The target was the recombinase from Halochromatium, with this sequence: MMLGPEQLSPEQIEKDNERLLSAFEQWLGDAGLSEATVDRHVTNISFFLEHFLQYYDAVDARNGAEYVAEFLGDWFIRKAMWSSEASIKGNAASLKKFYAFLAERGEVEQQVVKDLNQTIKAGMPLWLESMRRYMDLDEDEW

The starting binder was a nanobody, numbered here sequentially along its chain: QVQLVESGGGLVQAGGSLRLSCAASGSTKYIFAWGWYRQAPGKQRELVAAIFHDGSTNYADSVKGRFTLSRDNAKNTVYLQMNSLKPEDTAVYYCNVGQKHEYWGQGTQVTVSS

Computed backbone of the complex, before any changes:
Amino acid sequence: MMLGPEQLSPEQIEKDNERLLSAFEQWLGDAGLSEATVDRHVTNISFFLEHFLQYYDAVDARNGAEYVAEFLGDWFIRKAMWSSEASIKGNAASLKKFYAFLAERGEVEQQVVKDLNQTIKAGMPLWLESMRRYMDLDEDEW
Amino acid sequence: QVQLVESGGGLVQAGGSLRLSCAASGSTKYIFAWGWYRQAPGKQRELVAAIFHDGSTNYADSVKGRFTLSRDNAKNTVYLQMNSLKPEDTAVYYCNVGQKHEYWGQGTQVTVSS
């Protein structure tokens, strides 16, 4: 009886993330985006893959789409010093491109992309409200 | 894999100015944050200023309006322009870079005399 594929170790995920980020960078460049725009998208995805998905347990990038609401709606707001309504929207755009890239390579199903897009559309108003509330708490002083 | 070299520290009279530099080399892709921290004797290290990959900045209240952080992407270098220096600005200043891992410089001494 053959065992299923091995789950990637944290070290294998780290190396795989480097490979995926390099390929994603090339894919964005091939689509004609400027170097500055490519850098912003890839840096956003690097942060998601290498900091958020590895924060509690090592999570493979291909399984990361289900965590996007937690990322944009909570963790990013609390943990990223540059979090803002604008950066939440910017990270959402990068995540949509990244999972479309993975789907084009056959590494996730197209349904993952559809579900992610719907999650972002439905969640965005709540995430922006959470960001506004977080900023108000930081500014309160009594 | 990222090496940071700070420069520009020294001794200066109160009211004077200094400009610190931090040059990064090595594997410098996907840096999301550049920062300056400082530590005075007997005190905890504190954030002074940070600039992020989206261009936003964060300054400690004690330095707002006096210190300006800027970035030169072509040189992989950040600069901290420190004006109207006060004795309480005396500290070792450390460059910090946020990437996959966090990297620190060796530190550069800034001493502001009365």

Every structure and every verdict on binding that follows came from computation, with nothing measured in the laboratory.

The first step was H53D, in the nanobody's CDR2, where the histidine rested against the target's T43 and W82 and formed a hydrogen bond with its N44. The calculation strongly disfavored the substitution. The variant could not be placed reliably on the target, perhaps because a short, charged aspartate could not stand in for a ring that both packed and hydrogen bonded.

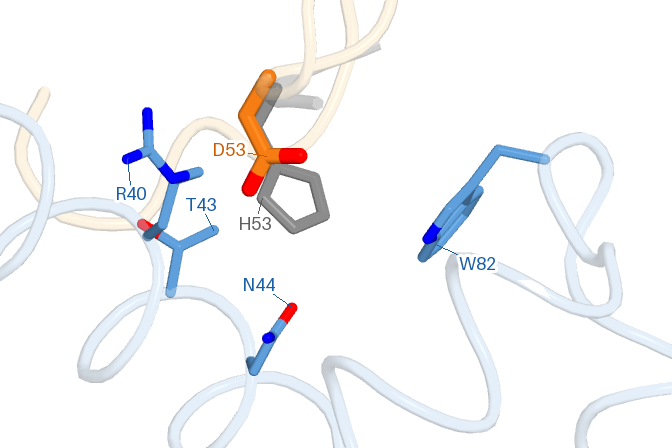
H53D is overlaid on the earlier pose, with the old side chain in gray, the new one in orange, and target residues R40, T43, N44 and W82 in blue. Here and below, any dashes link polar atoms that lie close in one sampled model; only those that persist from model to model count as bonds in the text.

Next came N58K, at a CDR2 asparagine that only grazed the target's M81. This variant scored above the starting design and became the current lead. The lysine touched M81 just as lightly, so the contacts did not explain the gain.

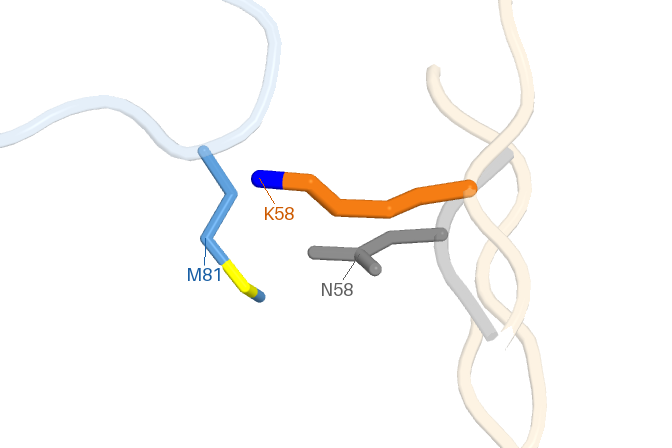
N58K is shown beside target residue M81.

The following step was Y30I+D54E. In CDR1, Y30 lay against the target's L21, V42 and S46 and hydrogen bonded to its E25, while D54 in CDR2 brushed the target's R40, W82 and S87. The pair made a far poorer predicted binder, with no dependable model of the complex. Losing the tyrosine's ring and hydroxyl was a plausible cause, but this step alone could not separate the substitutions.

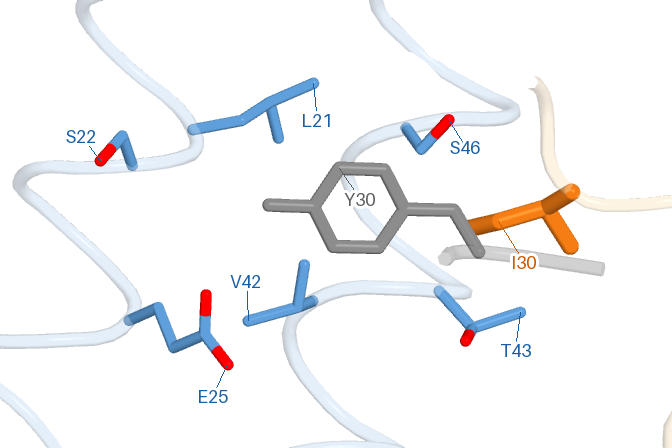
Y30I is shown among target residues L21, S22, E25, V42, T43 and S46.

K29T+F52L also changed both loops. The CDR1 lysine formed a salt bridge with the target's E25, and the CDR2 phenylalanine sat against the target's M81 and W82. The combination scored far below the current lead. No convincing binding mode emerged, which could have reflected the lost charge, the lost aromatic ring, or both.

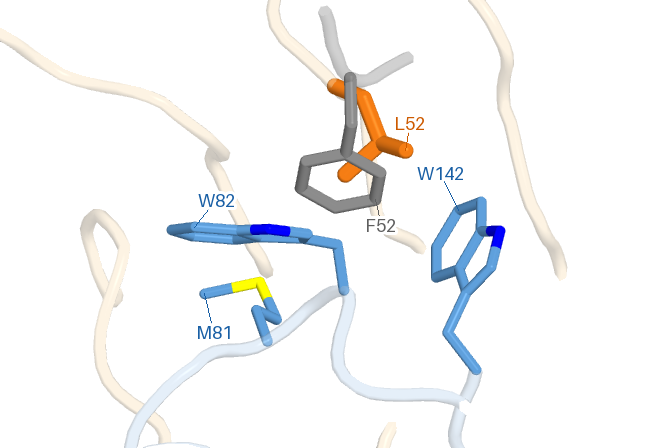
F52L appears with target residues M81, W82 and W142.

Then D54E was tried alone, lengthening the aspartate that skimmed the target's R40, W82 and S87. It was predicted to be beneficial and joined N58K in the current lead. The glutamate now packed against W82, probably because its extra methylene gave more reach with the same charge. In hindsight, this pointed to Y30I as the damaging half of the earlier pair.

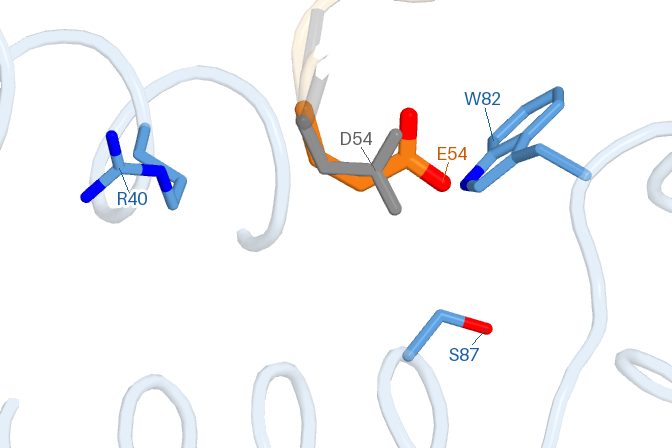
D54E is drawn with target residues R40, W82 and S87.

Y30R+H53S replaced two rings. Y30 contacted the target's L21, E25, V42 and S46, while H53 by now leaned on the target's R40 as well as T43 and W82, and still bonded to N44. The result was heavily disfavored. The arginine kept the tyrosine's packing partners and traded the E25 hydrogen bond for a salt bridge to the target's E18, but the serine scarcely reached T43. The loss of the histidine's contacts seemed the likelier cause, though neither substitution was isolated.

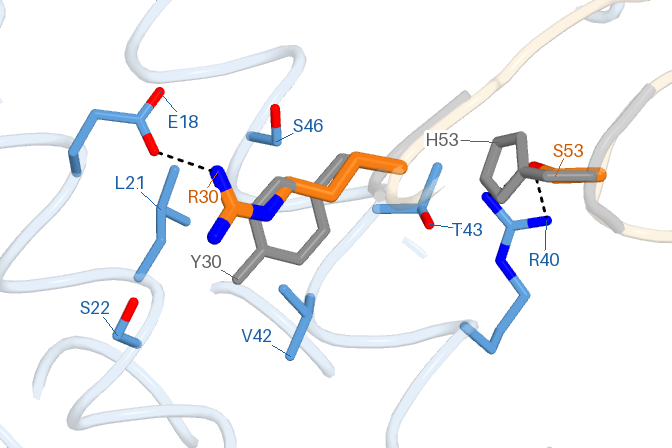
Y30R+H53S is shown with target residues E18, L21, S22, R40, V42, T43 and S46.

Y59L altered a CDR2 tyrosine that had no lasting contact with the target. It was predicted to be neutral and was not kept. The leucine made no consistent contact either, suggesting that this side chain contributed little to the interface.

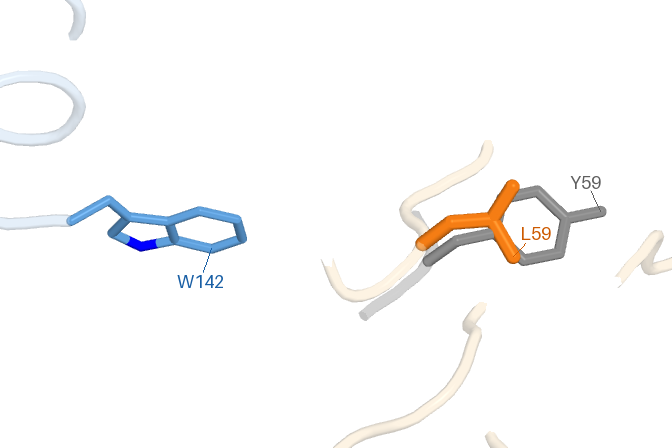
Y59L appears with target residue W142.

K29F+Y59I changed the same tyrosine along with the lysine that paired with the target's E25. This was a much poorer predicted binder, and its position on the target was uncertain. Phenylalanine cannot form a salt bridge, and position 59 had already accepted leucine, so suspicion fell on K29F, without clearing the isoleucine.

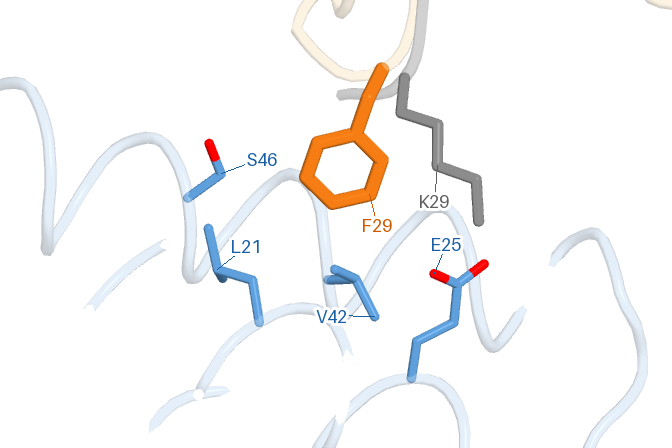
K29F is overlaid on the earlier pose, with target residues L21, E25, V42 and S46.

The next step, I31H, concerned a CDR1 isoleucine in glancing contact with the target's T43. It scored far below the current lead. The histidine also only grazed T43, but other binder residues changed partners: Y30 lost the target's S46 and gained D39, and H53 lost the target's R40. The isoleucine may therefore have helped to position the residues that did the packing.

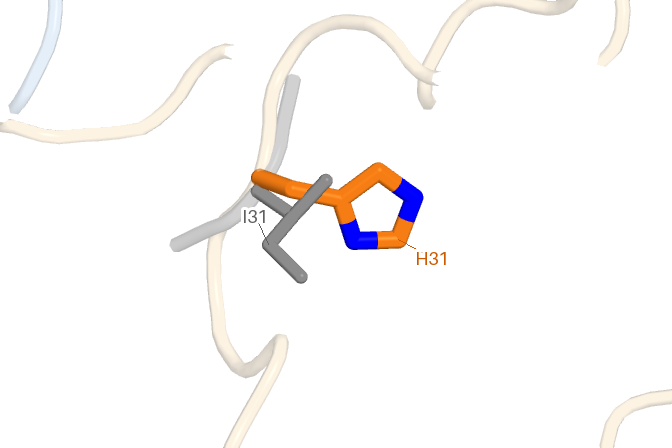
I31H is shown with no target residue near enough to be drawn.

Y30W+F32Y exchanged two CDR1 aromatics for others. Y30 lay on the target's L21, V42 and S46 and bonded to E25, and F32 nestled against the target's F47, H51 and W82. The calculation favored the pair, and both were carried into the current lead. The tryptophan covered L21, S22 and V42, giving up S46 and the hydrogen bond, while the new tyrosine kept the phenylalanine's partners. A broader ring at position 30 may have suited this helical surface, although the credit could not be divided between the substitutions.

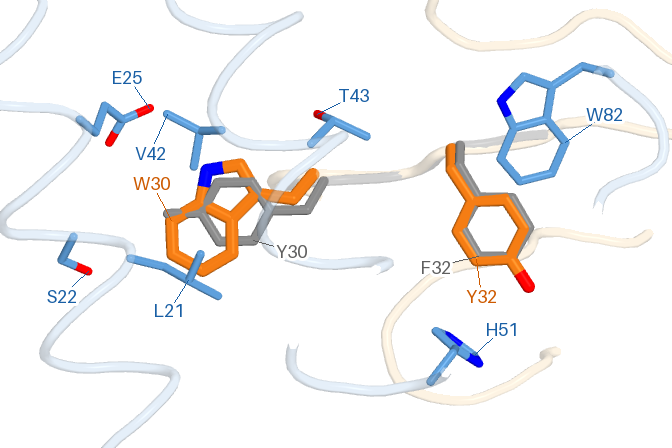
Y30W+F32Y is drawn with target residues L21, S22, E25, V42, T43, H51 and W82.

Y32I then replaced that new tyrosine, which rested on the target's F47, H51 and W82. The substitution was predicted to be severely deleterious, and no trustworthy complex was obtained. A short, branched side chain probably could not match a flat ring against this cluster of aromatics.

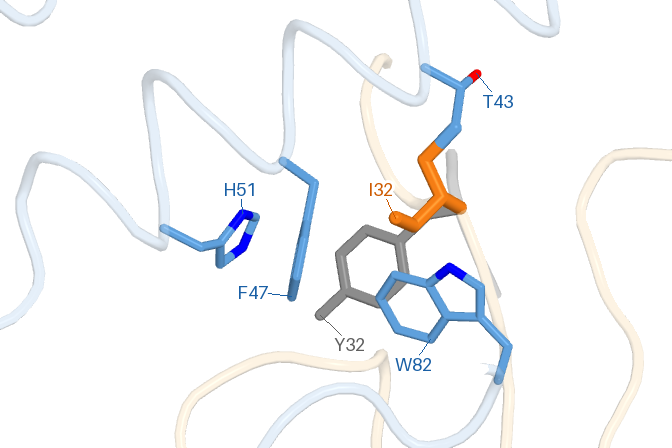
Y32I is shown among target residues T43, F47, H51 and W82.

W30L put a leucine where the tryptophan met the target's L21, S22 and V42. The variant fell far below the current lead. Leucine contacted the target's V42, T43 and S46 but no longer L21 or S22, suggesting that it was too small to span both helical stretches.

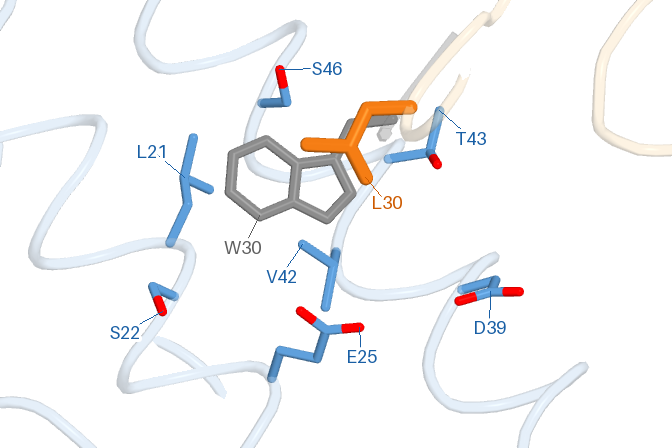
W30L appears with target residues L21, S22, E25, D39, V42, T43 and S46.

Back in CDR2, H53T changed the histidine that touched the target's R40, T43 and W82 and bonded to N44. It was strongly disfavored by the calculation. The threonine retained only T43, and the nanobody shifted on the target. Although threonine can hydrogen bond, it apparently lacked the necessary reach.

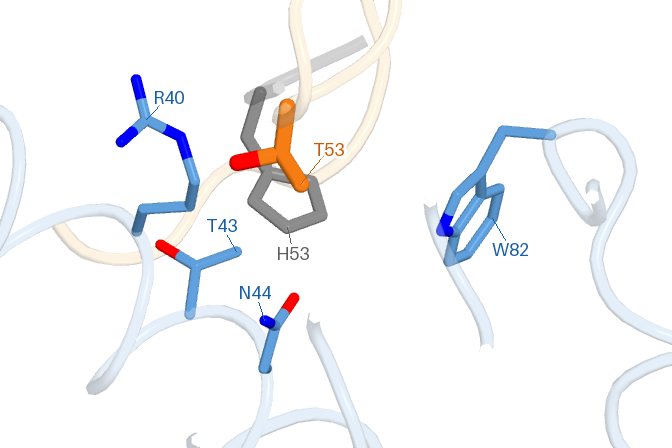
H53T is drawn with target residues R40, T43, N44 and W82.

S56A removed the hydroxyl from a CDR2 serine at the fringe of the target's W82. It scored about level with the current lead, which stayed unchanged. Alanine made the same faint contact, so the hydroxyl seemed dispensable.

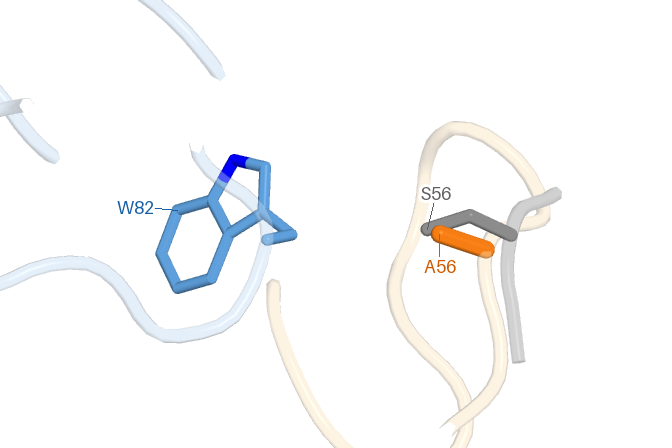
S56A is shown beside target residue W82.

H53Y introduced a larger ring where the histidine met the target's R40, T43, N44 and W82. It gave a far poorer predicted binder, with no reliable placement. Aromatic character alone was evidently insufficient, and the site probably depended on the histidine's compact size and the position of its ring nitrogens.

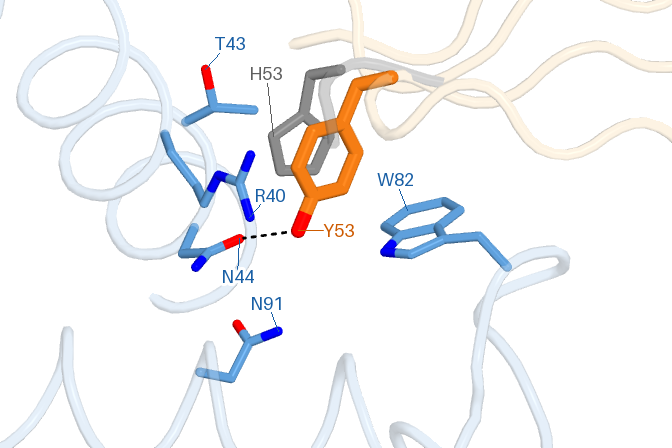
H53Y appears with target residues R40, T43, N44, W82 and N91.

In CDR1, K29P+I31L changed both the lysine bridging to the target's E25 and the isoleucine brushing its T43. The pair was predicted to be highly deleterious, and the binding mode was left unresolved. Proline removed the charge and may have distorted the loop, while leucine could have disturbed an already sensitive position.

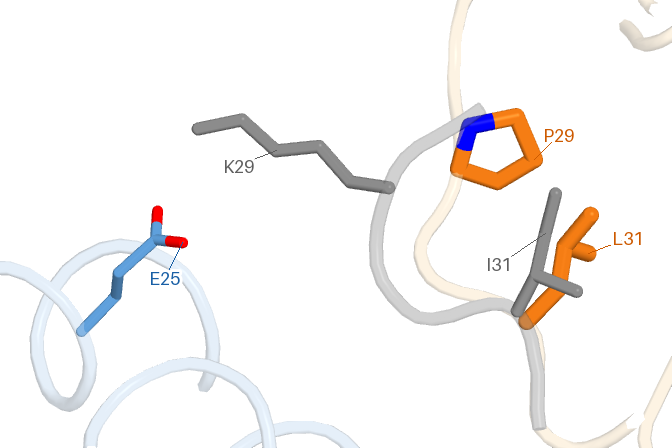
K29P+I31L is overlaid on the earlier pose, with target residue E25.

F52D placed an acid where the phenylalanine lay against the target's M81 and W82. It scored below the current lead. The aspartate merely brushed the target's S87, and the nanobody moved. Its W30 traded the target's S22 for T43 and S46, its Y32 traded H51 for T43, and its H53 lost W82. A small carboxylate was probably a poor match for the nonpolar patch that had helped hold the binder in place.

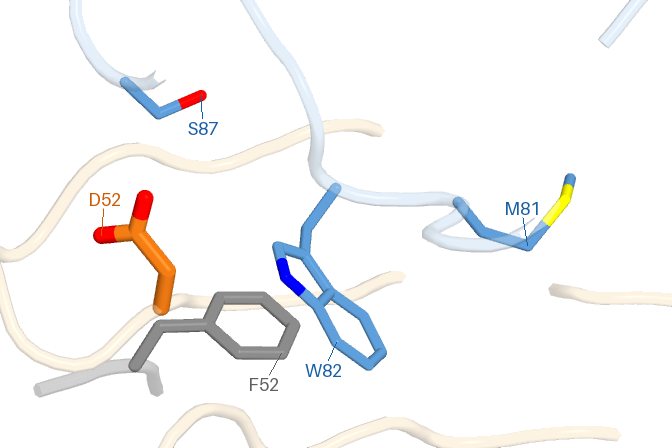
F52D is shown with target residues M81, W82 and S87.

K29Y changed only the lysine that formed the salt bridge with the target's E25. The calculation disfavored it by a wide margin and gave no credible arrangement of the complex. Every variant lacking this lysine had fared similarly, consistent with an important role for the charge pair.

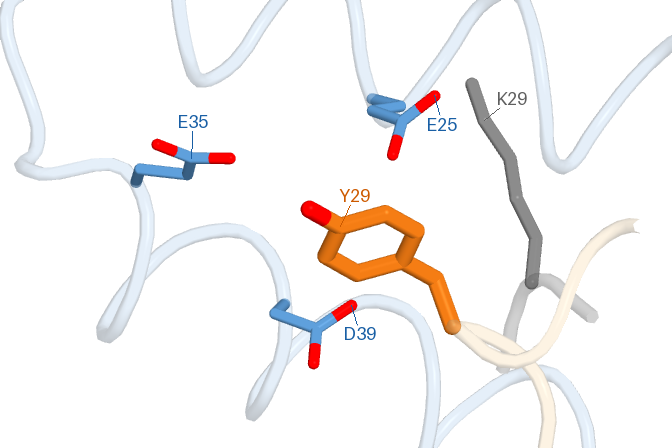
K29Y is overlaid on the earlier pose, with target residues E25, E35 and D39.

The best design overall carried Y30W+F32Y+D54E+N58K. It scored far above the starting nanobody, and its interface was modelled with confidence.

Its sequence was: QVQLVESGGGLVQAGGSLRLSCAASGSTKWIYAWGWYRQAPGKQRELVAAIFHEGSTKYADSVKGRFTLSRDNAKNTVYLQMNSLKPEDTAVYYCNVGQKHEYWGQGTQVTVSS

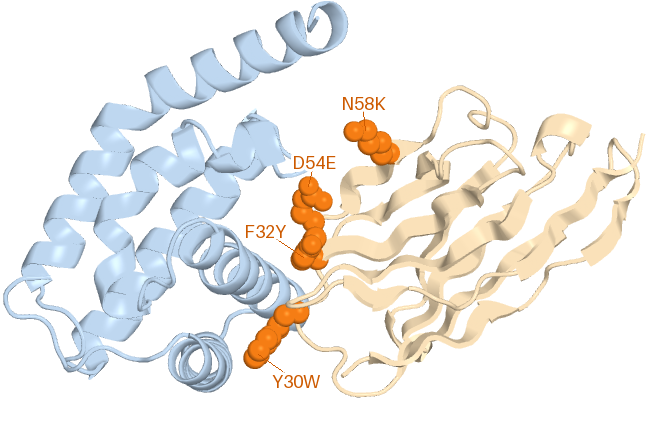
The whole final complex is shown with the target in pale blue, the binder in pale orange, and the side chains that differ from the start as orange spheres.

Taken together, the predictions favored a binder that laid aromatic rings on this target and flanked them with specific polar contacts. In CDR1, that meant lysine at 29 facing the target's E25, a large aromatic at 30 spanning its L21 and V42, isoleucine retained at 31, and an aromatic at 32 against its F47, H51 and W82. Tryptophan at 30 with tyrosine at 32 was the best pairing tried.

In CDR2, the predictions favored phenylalanine at 52 on the target's M81 and W82, histidine at 53 bonding to its N44, and glutamate at 54 reaching W82, a residue on which both loops converged. Lysine at 58 was also favored, for no evident reason, while positions 56 and 59 tolerated the single substitutions tried. In CDR3, Q99 made a backbone hydrogen bond with the target's H51, and K100 formed salt bridges with its E14 and E18 and lay against E50, but neither position was varied.

What the predictions argued against was giving up the positive charge at 29, replacing the rings at 30 or 32 with aliphatic side chains, putting histidine at 31 or aspartate at 52, and exchanging the histidine at 53 for either a smaller polar residue or a larger ring.